User: A tyrosine on one helix of the transcription antitermination protein NusB sits amid the site this minibinder covers. How does the design meet it?

Target: MKTARRRAREFAVQGIYEWQLNPDRPASQIEKHLRENDYFAKADEALFRTILYGVLQDAEQLSQQLSQHYERAPSEVSPVERAILLMAALELNKQVETPYPVIINEAIEIAKTFGGTDGHKFVNGVLDKLAVVIRPDEVRQKPRRPQPEPAAAPDAEPDAE

Starting binder: GMTKKETHKMFVGMVEDLQIEVIEYARQMKENYTEEAERKYLEYMDEVYAVFGMQPIHKGMPD

Modelled complex:
């Protein structure tokens, strides 16, 4: 069962995707179309509007922040991947009450859920780096990933029994 | 069955074809708005969402 906040993020990603294809469509018309979905009533409407309108207002700035961390050519970032990244970048910048690990995990799970993209590792890598820049104190205090162990060589099982 | 590479290539092609239709109807709406053009625009947008496994707006792929 998806949470209301997960649904809000998914609808916002759909709206951002539509905007990329049709930048002249007013955000209110994008929202009107999304509200015709029977499941929209289960979404957190305030979060949806914060993300959608925030991204469309600040898209150029958010894109510039994100592109500093791409390890792909910009042409290799799909519109779905870009929509997910813009959604997460918006939350990292503006949703200070949402912990950064939650934002990144939501983006990764949405990337896994939306078919046709194998980009969840790419999304993860970009957002890990961006979070360090936008929320350095939170990242230092609440690391999301265990650091790789500097194992003295992880022994392959020295003797398989 | 199709290989993973063949499936990916077919998927990319479907998305690109659908995007072309969305862009064309968006262009038509700007030049000469009709309710028919907007309905087609929205239908193609819903097909794109379905291909990605998103929630289609007018009814589509379940959860």
């Amino acid at each position: 069962m998806k949470t209301a906040r997960r649904r809000a993020r998914e609808f916002a990603v759909q709206g951002i995707y539509e905007w990329q294809l049709n930048p002249d469509r007013p955000a209110s018309q994008i929202e009107k179309h999304l509200r015709e979905n029977d499941y929209f009533a289960k979404a957190d409407e305030a979060l949806f509007r914060t993300i959608l309108y925030g991204v469309l207002q600040d898209a150029e700035q958010l894109s510039q922040q994100l592109s500093q961390h791409y390890e792909r050519a910009p042409s290799e970032v799909s519109p779905v991947e870009r929509a997910i990244l813009l959604m997460a970048a918006l939350e990292l910048n503006k949703q200070v009450e949402t912990p950064y690990p939650v934002i990144i995990n939501e983006a990764i799970e949405i990337a896994k859920t939306f078919g046709g993209t194998d980009g969840h590792k790419f999304v993860n890598g970009v957002l890990d780096k961006l979070a360090v820049v936008i929320r350095p104190d939170e990242v230092r205090q609440k690391p999301r990933r265990p650091q790789p162990e500097p194992a003295a060589a992880p022994d392959a099982e020295p003797d398989a029994e | 069955g199709m290989t993973k590479k063949e499936t990916h290539k077919m998927f990319v092609g479907m998305v690109e074809d659908l995007q072309i239709e969305v862009i064309e109807y968006a262009r038509q709406m700007k030049e000469n708005y009709t309710e028919e053009a907007e309905r087609k625009y929205l239908e193609y947008m819903d097909e794109v969402y379905a291909v990605f496994g998103m929630q289609p707006i007018h009814k589509g792929m379940p959860d």

Advisor: The binder's Gln19 hydrogen-bonds to that residue, the target's Tyr17, while Met45, Val48 and Phe52 from the second binder helix pack against it. All structures and outcomes here are predictions, with no measured affinity behind them.

User: Call the best design so far the template, and apply each trial's mutations to it. Does V51L, H58L and K59H give a stronger or weaker binder?

Advisor: Stronger, by prediction, so this becomes the template. The binder settles differently, but none of these positions touches the target steadily before or after, so their contacts don't explain the gain.

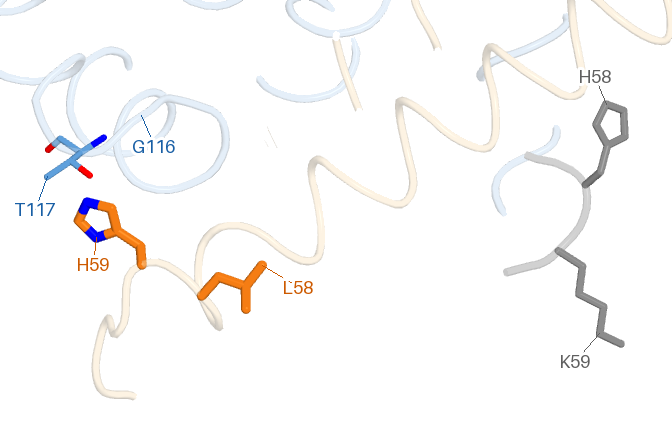
K59H and H58L near the target's Gly116 and Thr117, with old side chains gray, new ones orange and target residues blue. In every panel, a dashed line is a polar contact in that particular model; a bond that most other predictions lack is treated as absent in the text.

User: Assess whether Y41N with H59Y damages binding.

Advisor: It does; predicted binding suffers badly, and no reliable placement emerges. The template's Tyr41 packs against the target's Glu18, Asn22 and Arg25 and hydrogen-bonds to Glu18 and Asn22. Asparagine is probably too small to cover that patch, whereas His59 has no steady contact to lose.

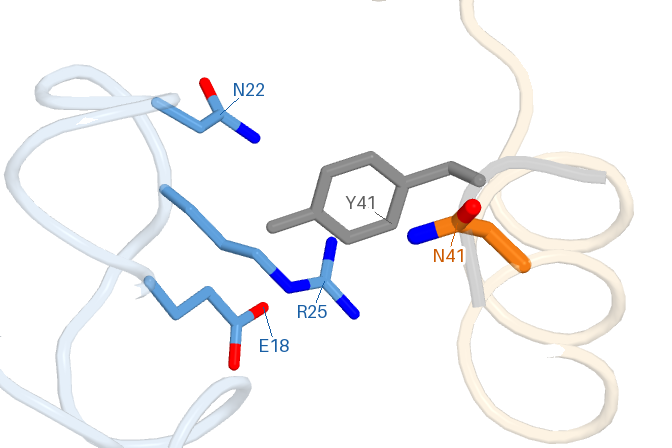
Y41N overlaid on the template's pose, by the target's Glu18, Asn22 and Arg25.

User: True or false: Q19K with M45R weakens binding.

Advisor: True, the model makes it much weaker and cannot position it with confidence. The binder's Gln19 and Met45 both lie against the target's Tyr17, with Met45 also reaching Glu18 and His33. Positive charges plausibly fit poorly around that ring, though either mutation could be responsible.

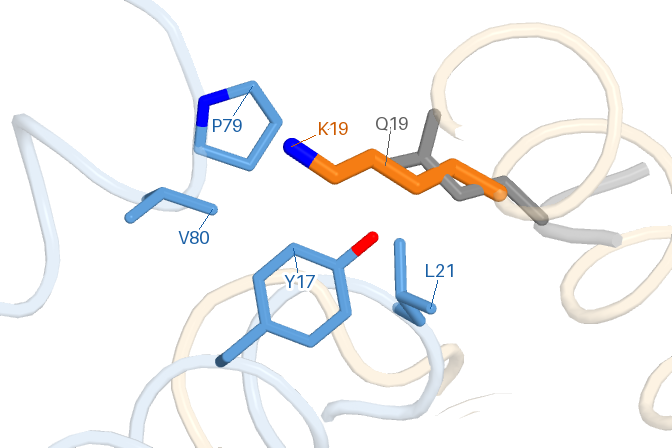
Q19K overlaid on the template's pose, by the target's Tyr17 and Leu21.

User: Is the Y41H, F52Y variant stronger or weaker?

Advisor: Far weaker in the prediction, with no dependable pose. The binder's Phe52 sits among the target's Gln14, Tyr17, Val80 and Phe114, a largely nonpolar pocket that may resist a hydroxyl. Histidine at binder position 41 is also smaller and more polar than tyrosine, so the blame is unresolved.

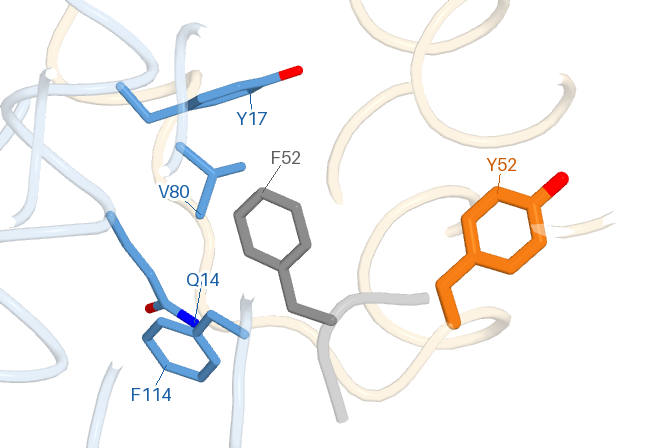
F52Y overlaid on the template's pose, among the target's Gln14, Tyr17, Val80 and Phe114.

User: Do I20K and D46S damage binding?

Advisor: They don't; computed binding improves, and both join the template. Binder position 20 has no steady contact either way, and Ser46 hydrogen-bonds to the target's His33 just as Asp46 does. The contacts leave the improvement unexplained.

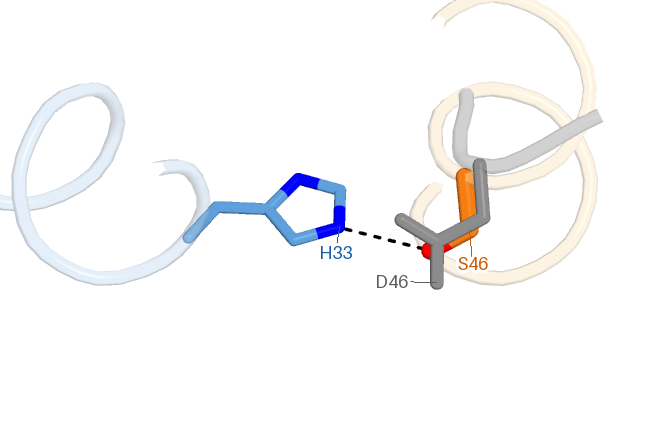
D46S beside the target's His33.

User: True or false: E47K with P56A makes a weaker binder.

Advisor: False, it is predicted to be much stronger, and both carry forward. Binder position 47 stays out of contact. Pro56 packs on the target's Thr113, while Ala56 only grazes Lys2, Glu10 and Thr113. The binder's His59 gains a hydrogen bond to Glu109, though its His8 stops packing on Gly116. Removing proline may let the second helix run more regularly, but E47K could contribute.

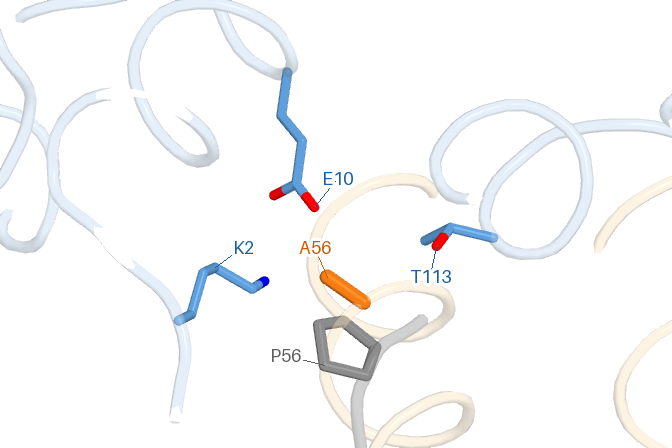
P56A near the target's Lys2, Glu10 and Thr113.

User: Stronger or weaker with K9R and Y49N?

Advisor: Neither; it is modelled about on par, so the template stays. The binder's Tyr49 packs on the target's Gln14, Glu18, His33 and Leu34 and hydrogen-bonds to Glu18; Asn49 just bonds to Gln14. New packing by the binder's Gln19 and Gln55 may compensate. Position 9 remains clear of the target.

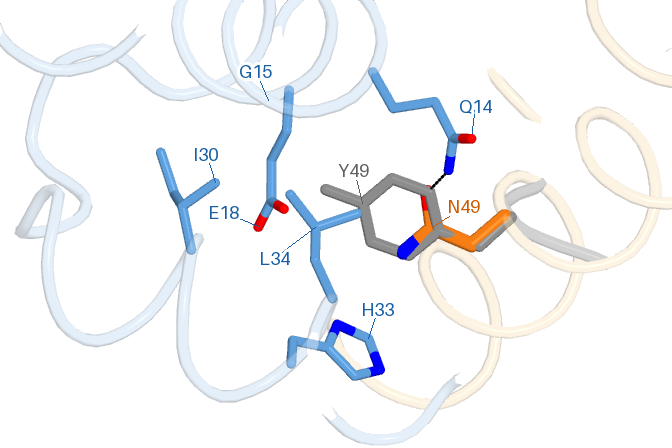
Y49N by the target's Gln14, Glu18, His33 and Leu34.

User: Assess whether G1M with D17E hurts binding.

Advisor: It doesn't; predicted binding is stable, and neither is kept. These binder positions, at the chain's start and in the first helix, make no lasting target contact in either form.

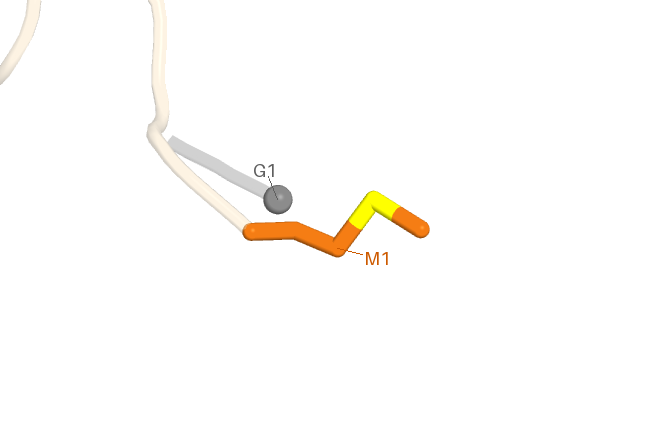
G1M, with no target residue close enough to be drawn.

User: True or false: A56P with H59K weakens binding.

Advisor: True, predicted binding falls sharply. Pro56 packs on the target's Thr113 again, while Lys59 trades histidine's Glu109 bond and packing on Lys112 and Thr113 for a bond to the Lys112 backbone. The binder's His8 also loses its bond to the Gly115 backbone. New contacts from the binder's Gln19 and Gln55 don't make up for it. This fits proline distorting the helix, without isolating it.

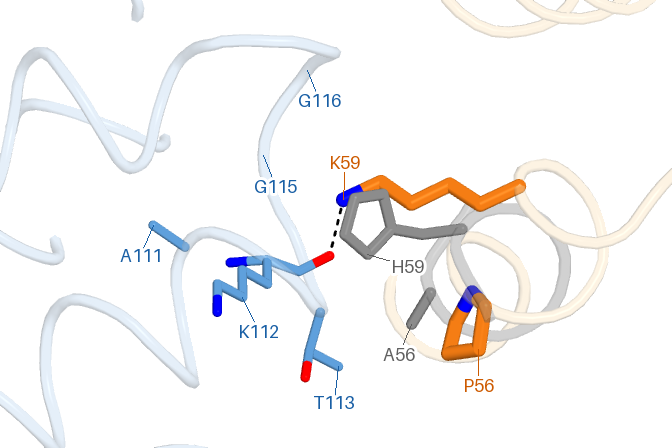
H59K and A56P near the target's Lys112, Thr113 and Gly115.

User: Is the V15I, Y41F, L42I variant stronger or weaker?

Advisor: Neither, by prediction, so the template stands. Phe41 keeps the packing on the target's Glu18, Asn22 and Arg25 without tyrosine's hydrogen bonds, suggesting the ring matters more than the hydroxyl. Binder positions 15 and 42 only brush the target, before and after.

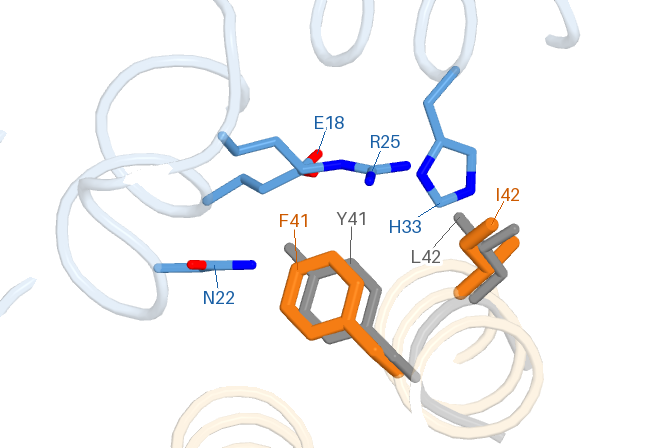
Y41F and L42I by the target's Glu18, Asn22, Arg25 and His33.

User: Do E38A and F52K damage binding?

Advisor: They do, severely, in the model, which finds no trustworthy pose. Ala38 cannot form glutamate's salt bridge with the target's Arg25, and Lys52 would put a charge beside the target's Tyr17, Val80 and Phe114. Burying that charge is plausibly the greater cost.

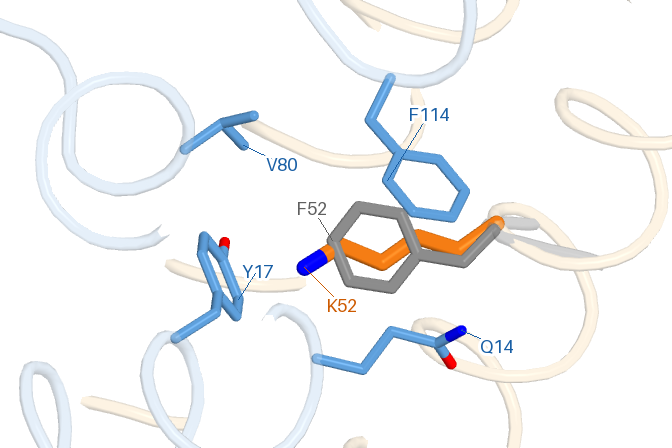
F52K overlaid on the template's pose, among the target's Tyr17, Val80 and Phe114.

User: True or false: K9R, V12I and V15P weaken binding.

Advisor: True, computed binding is far weaker and the placement uncertain. Little direct contact is at stake: the binder's Val12 skims the target's Phe114 and Gly115, and Val15 skims Tyr17. Since K9R and V15I appear in tolerated variants, proline disrupting the first helix is the likeliest cause.

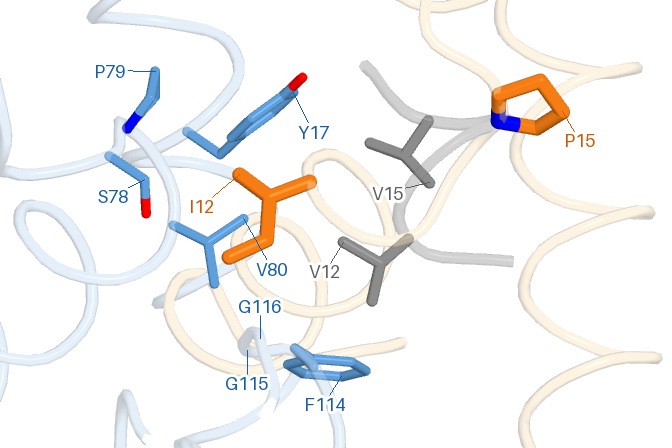
V15P and V12I overlaid on the template's pose, near the target's Tyr17, Phe114 and Gly115.

User: Stronger or weaker with K9L, M45K and S46H?

Advisor: Much weaker, as predicted, with no convincing pose. The binder's Lys9 has no steady contact, but Met45 packs on the target's Tyr17, Glu18 and His33, and Ser46 bonds to His33. A charge at position 45 is again suspect, though the bulkier His46 might also crowd the interface.

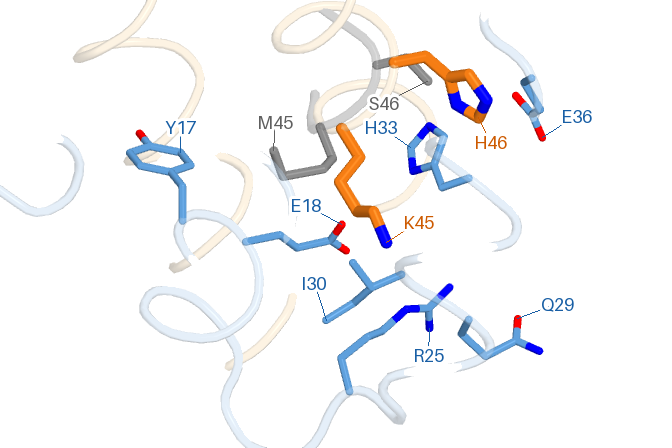
M45K and S46H overlaid on the template's pose, near the target's Tyr17, Glu18 and His33.

User: Assess whether E38P with Y49N damages binding.

Advisor: It does; predicted binding suffers greatly. The binder shifts, Pro38 loses the bridge to the target's Arg25, and Asn49 only grazes Gln14 and His33. The binder's Gln19 and His8 lose their holds too, although other contacts form. Y49N is tolerated alongside K9R, which points toward the helical proline.

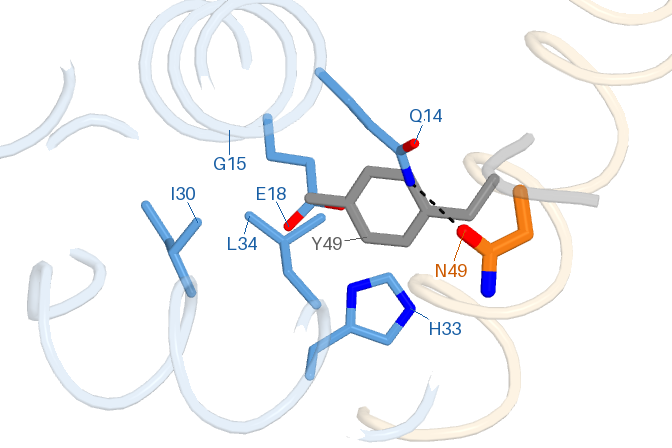
Y49N near the target's Gln14 and His33.

User: True or false: V22I with H59Y weakens binding.

Advisor: False; modelled binding barely shifts, and the template is unchanged. Ile22 packs on the target's Leu21 as valine does. Tyr59 reproduces histidine's hydrogen bond to Glu109 and packing on Lys112 and Thr113. That also makes Y41N the likelier culprit in its earlier pairing with H59Y.

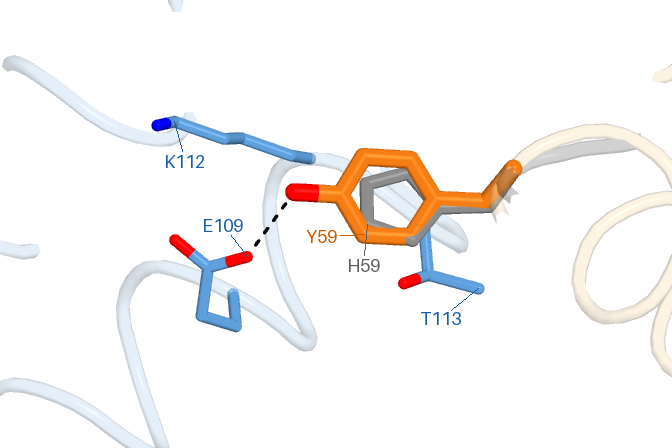
H59Y by the target's Glu109, Lys112 and Thr113.

User: Is the H8K, H59K variant stronger or weaker?

Advisor: Neither, it is predicted about level and isn't adopted. Lys8 keeps the bond to the target's Gly115 backbone, adds backbone bonds to Lys112 and Thr113, and packs on Phe114. Lys59 retains histidine's packing and forms a salt bridge with Glu109. Lysine can thus serve here, which casts more suspicion on Pro56 in the A56P, H59K trial.

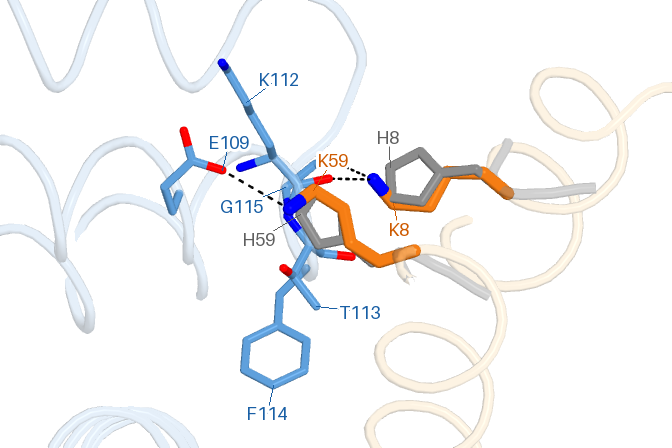
H8K and H59K by the target's Glu109 and Lys112 to Gly115.

User: Do L42A, Y49R and F52M damage binding?

Advisor: They don't; computed binding holds steady, and the template remains. Ala42 gives up only a glancing contact. Arg49 forms a salt bridge with the target's Glu18 and still packs on His33. Met52 loses Val80 but keeps Gln14, Tyr17 and Phe114, suggesting another nonpolar side chain can fill this pocket. The binder's Met45 and Ser46 let go of His33, while its Gln19 and Gln55 gain packing.

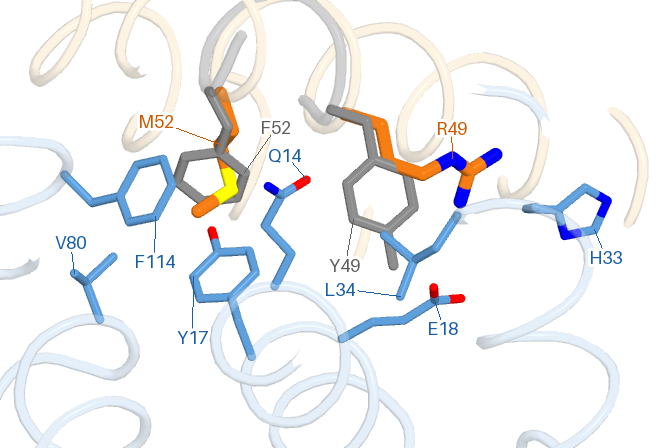
Y49R and F52M by the target's Gln14, Tyr17, Glu18, His33 and Phe114.

User: True or false: K9E with Y41W weakens binding.

Advisor: False; the prediction hardly moves, and neither is retained. Trp41 covers the target's Glu18, Asn22 and Arg25 without tyrosine's hydrogen bonds, and Glu9 gains a bond to Thr117. The binder's Glu38 loses its bridge to Arg25, so that pairing looks dispensable, at least with the added contacts from binder Gln19 and Tyr49.

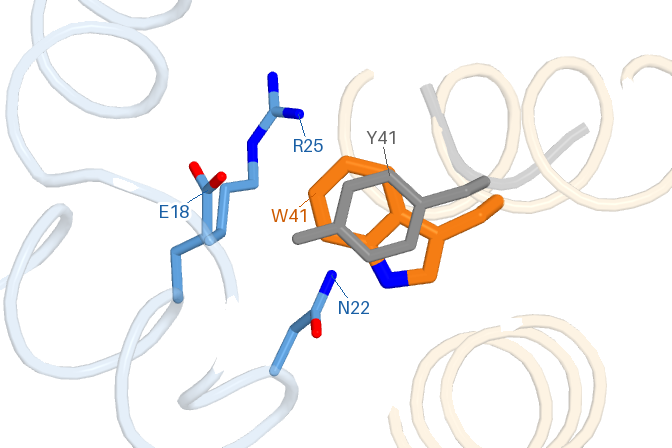
Y41W against the target's Glu18, Asn22 and Arg25.

User: Which design is best overall?

Advisor: The template carrying I20K, D46S, E47K, V51L, P56A, H58L and K59H. It is predicted to bind far better than the start, with a confidently modelled interface.

Final binder: GMTKKETHKMFVGMVEDLQKEVIEYARQMKENYTEEAERKYLEYMSKVYALFGMQAILHGMPD

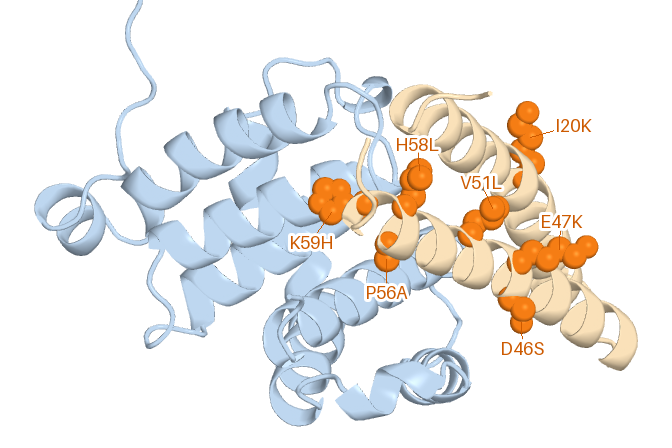
The final complex, with the target pale blue, the binder pale orange and side chains that differ from the start as orange spheres.

User: What does this target want from a binder?

Advisor: The predictions favor nonpolar packing around the target's Tyr17: methionine at binder position 45, and phenylalanine or methionine at 52, which also meets Phe114. The binder's Gln19 and Val48 flank that tyrosine, and valine or isoleucine at 22 covers the target's Leu21.

At binder position 41 they favor a large aromatic ring, whether tyrosine, phenylalanine or tryptophan, across the target's Glu18, Asn22 and Arg25. Position 59 suits a hydrogen-bond donor that reaches the target's Glu109, such as histidine, tyrosine or lysine, with alanine nearby at 56. Position 49 is more forgiving, accepting tyrosine, asparagine or arginine.

They disfavor positive charge at binder positions 19, 45 and 52, a polar group at 52, smaller polar residues at 41, and helical prolines at 15, 38 and 56. Each of these warnings is an inference from mutations made in combination.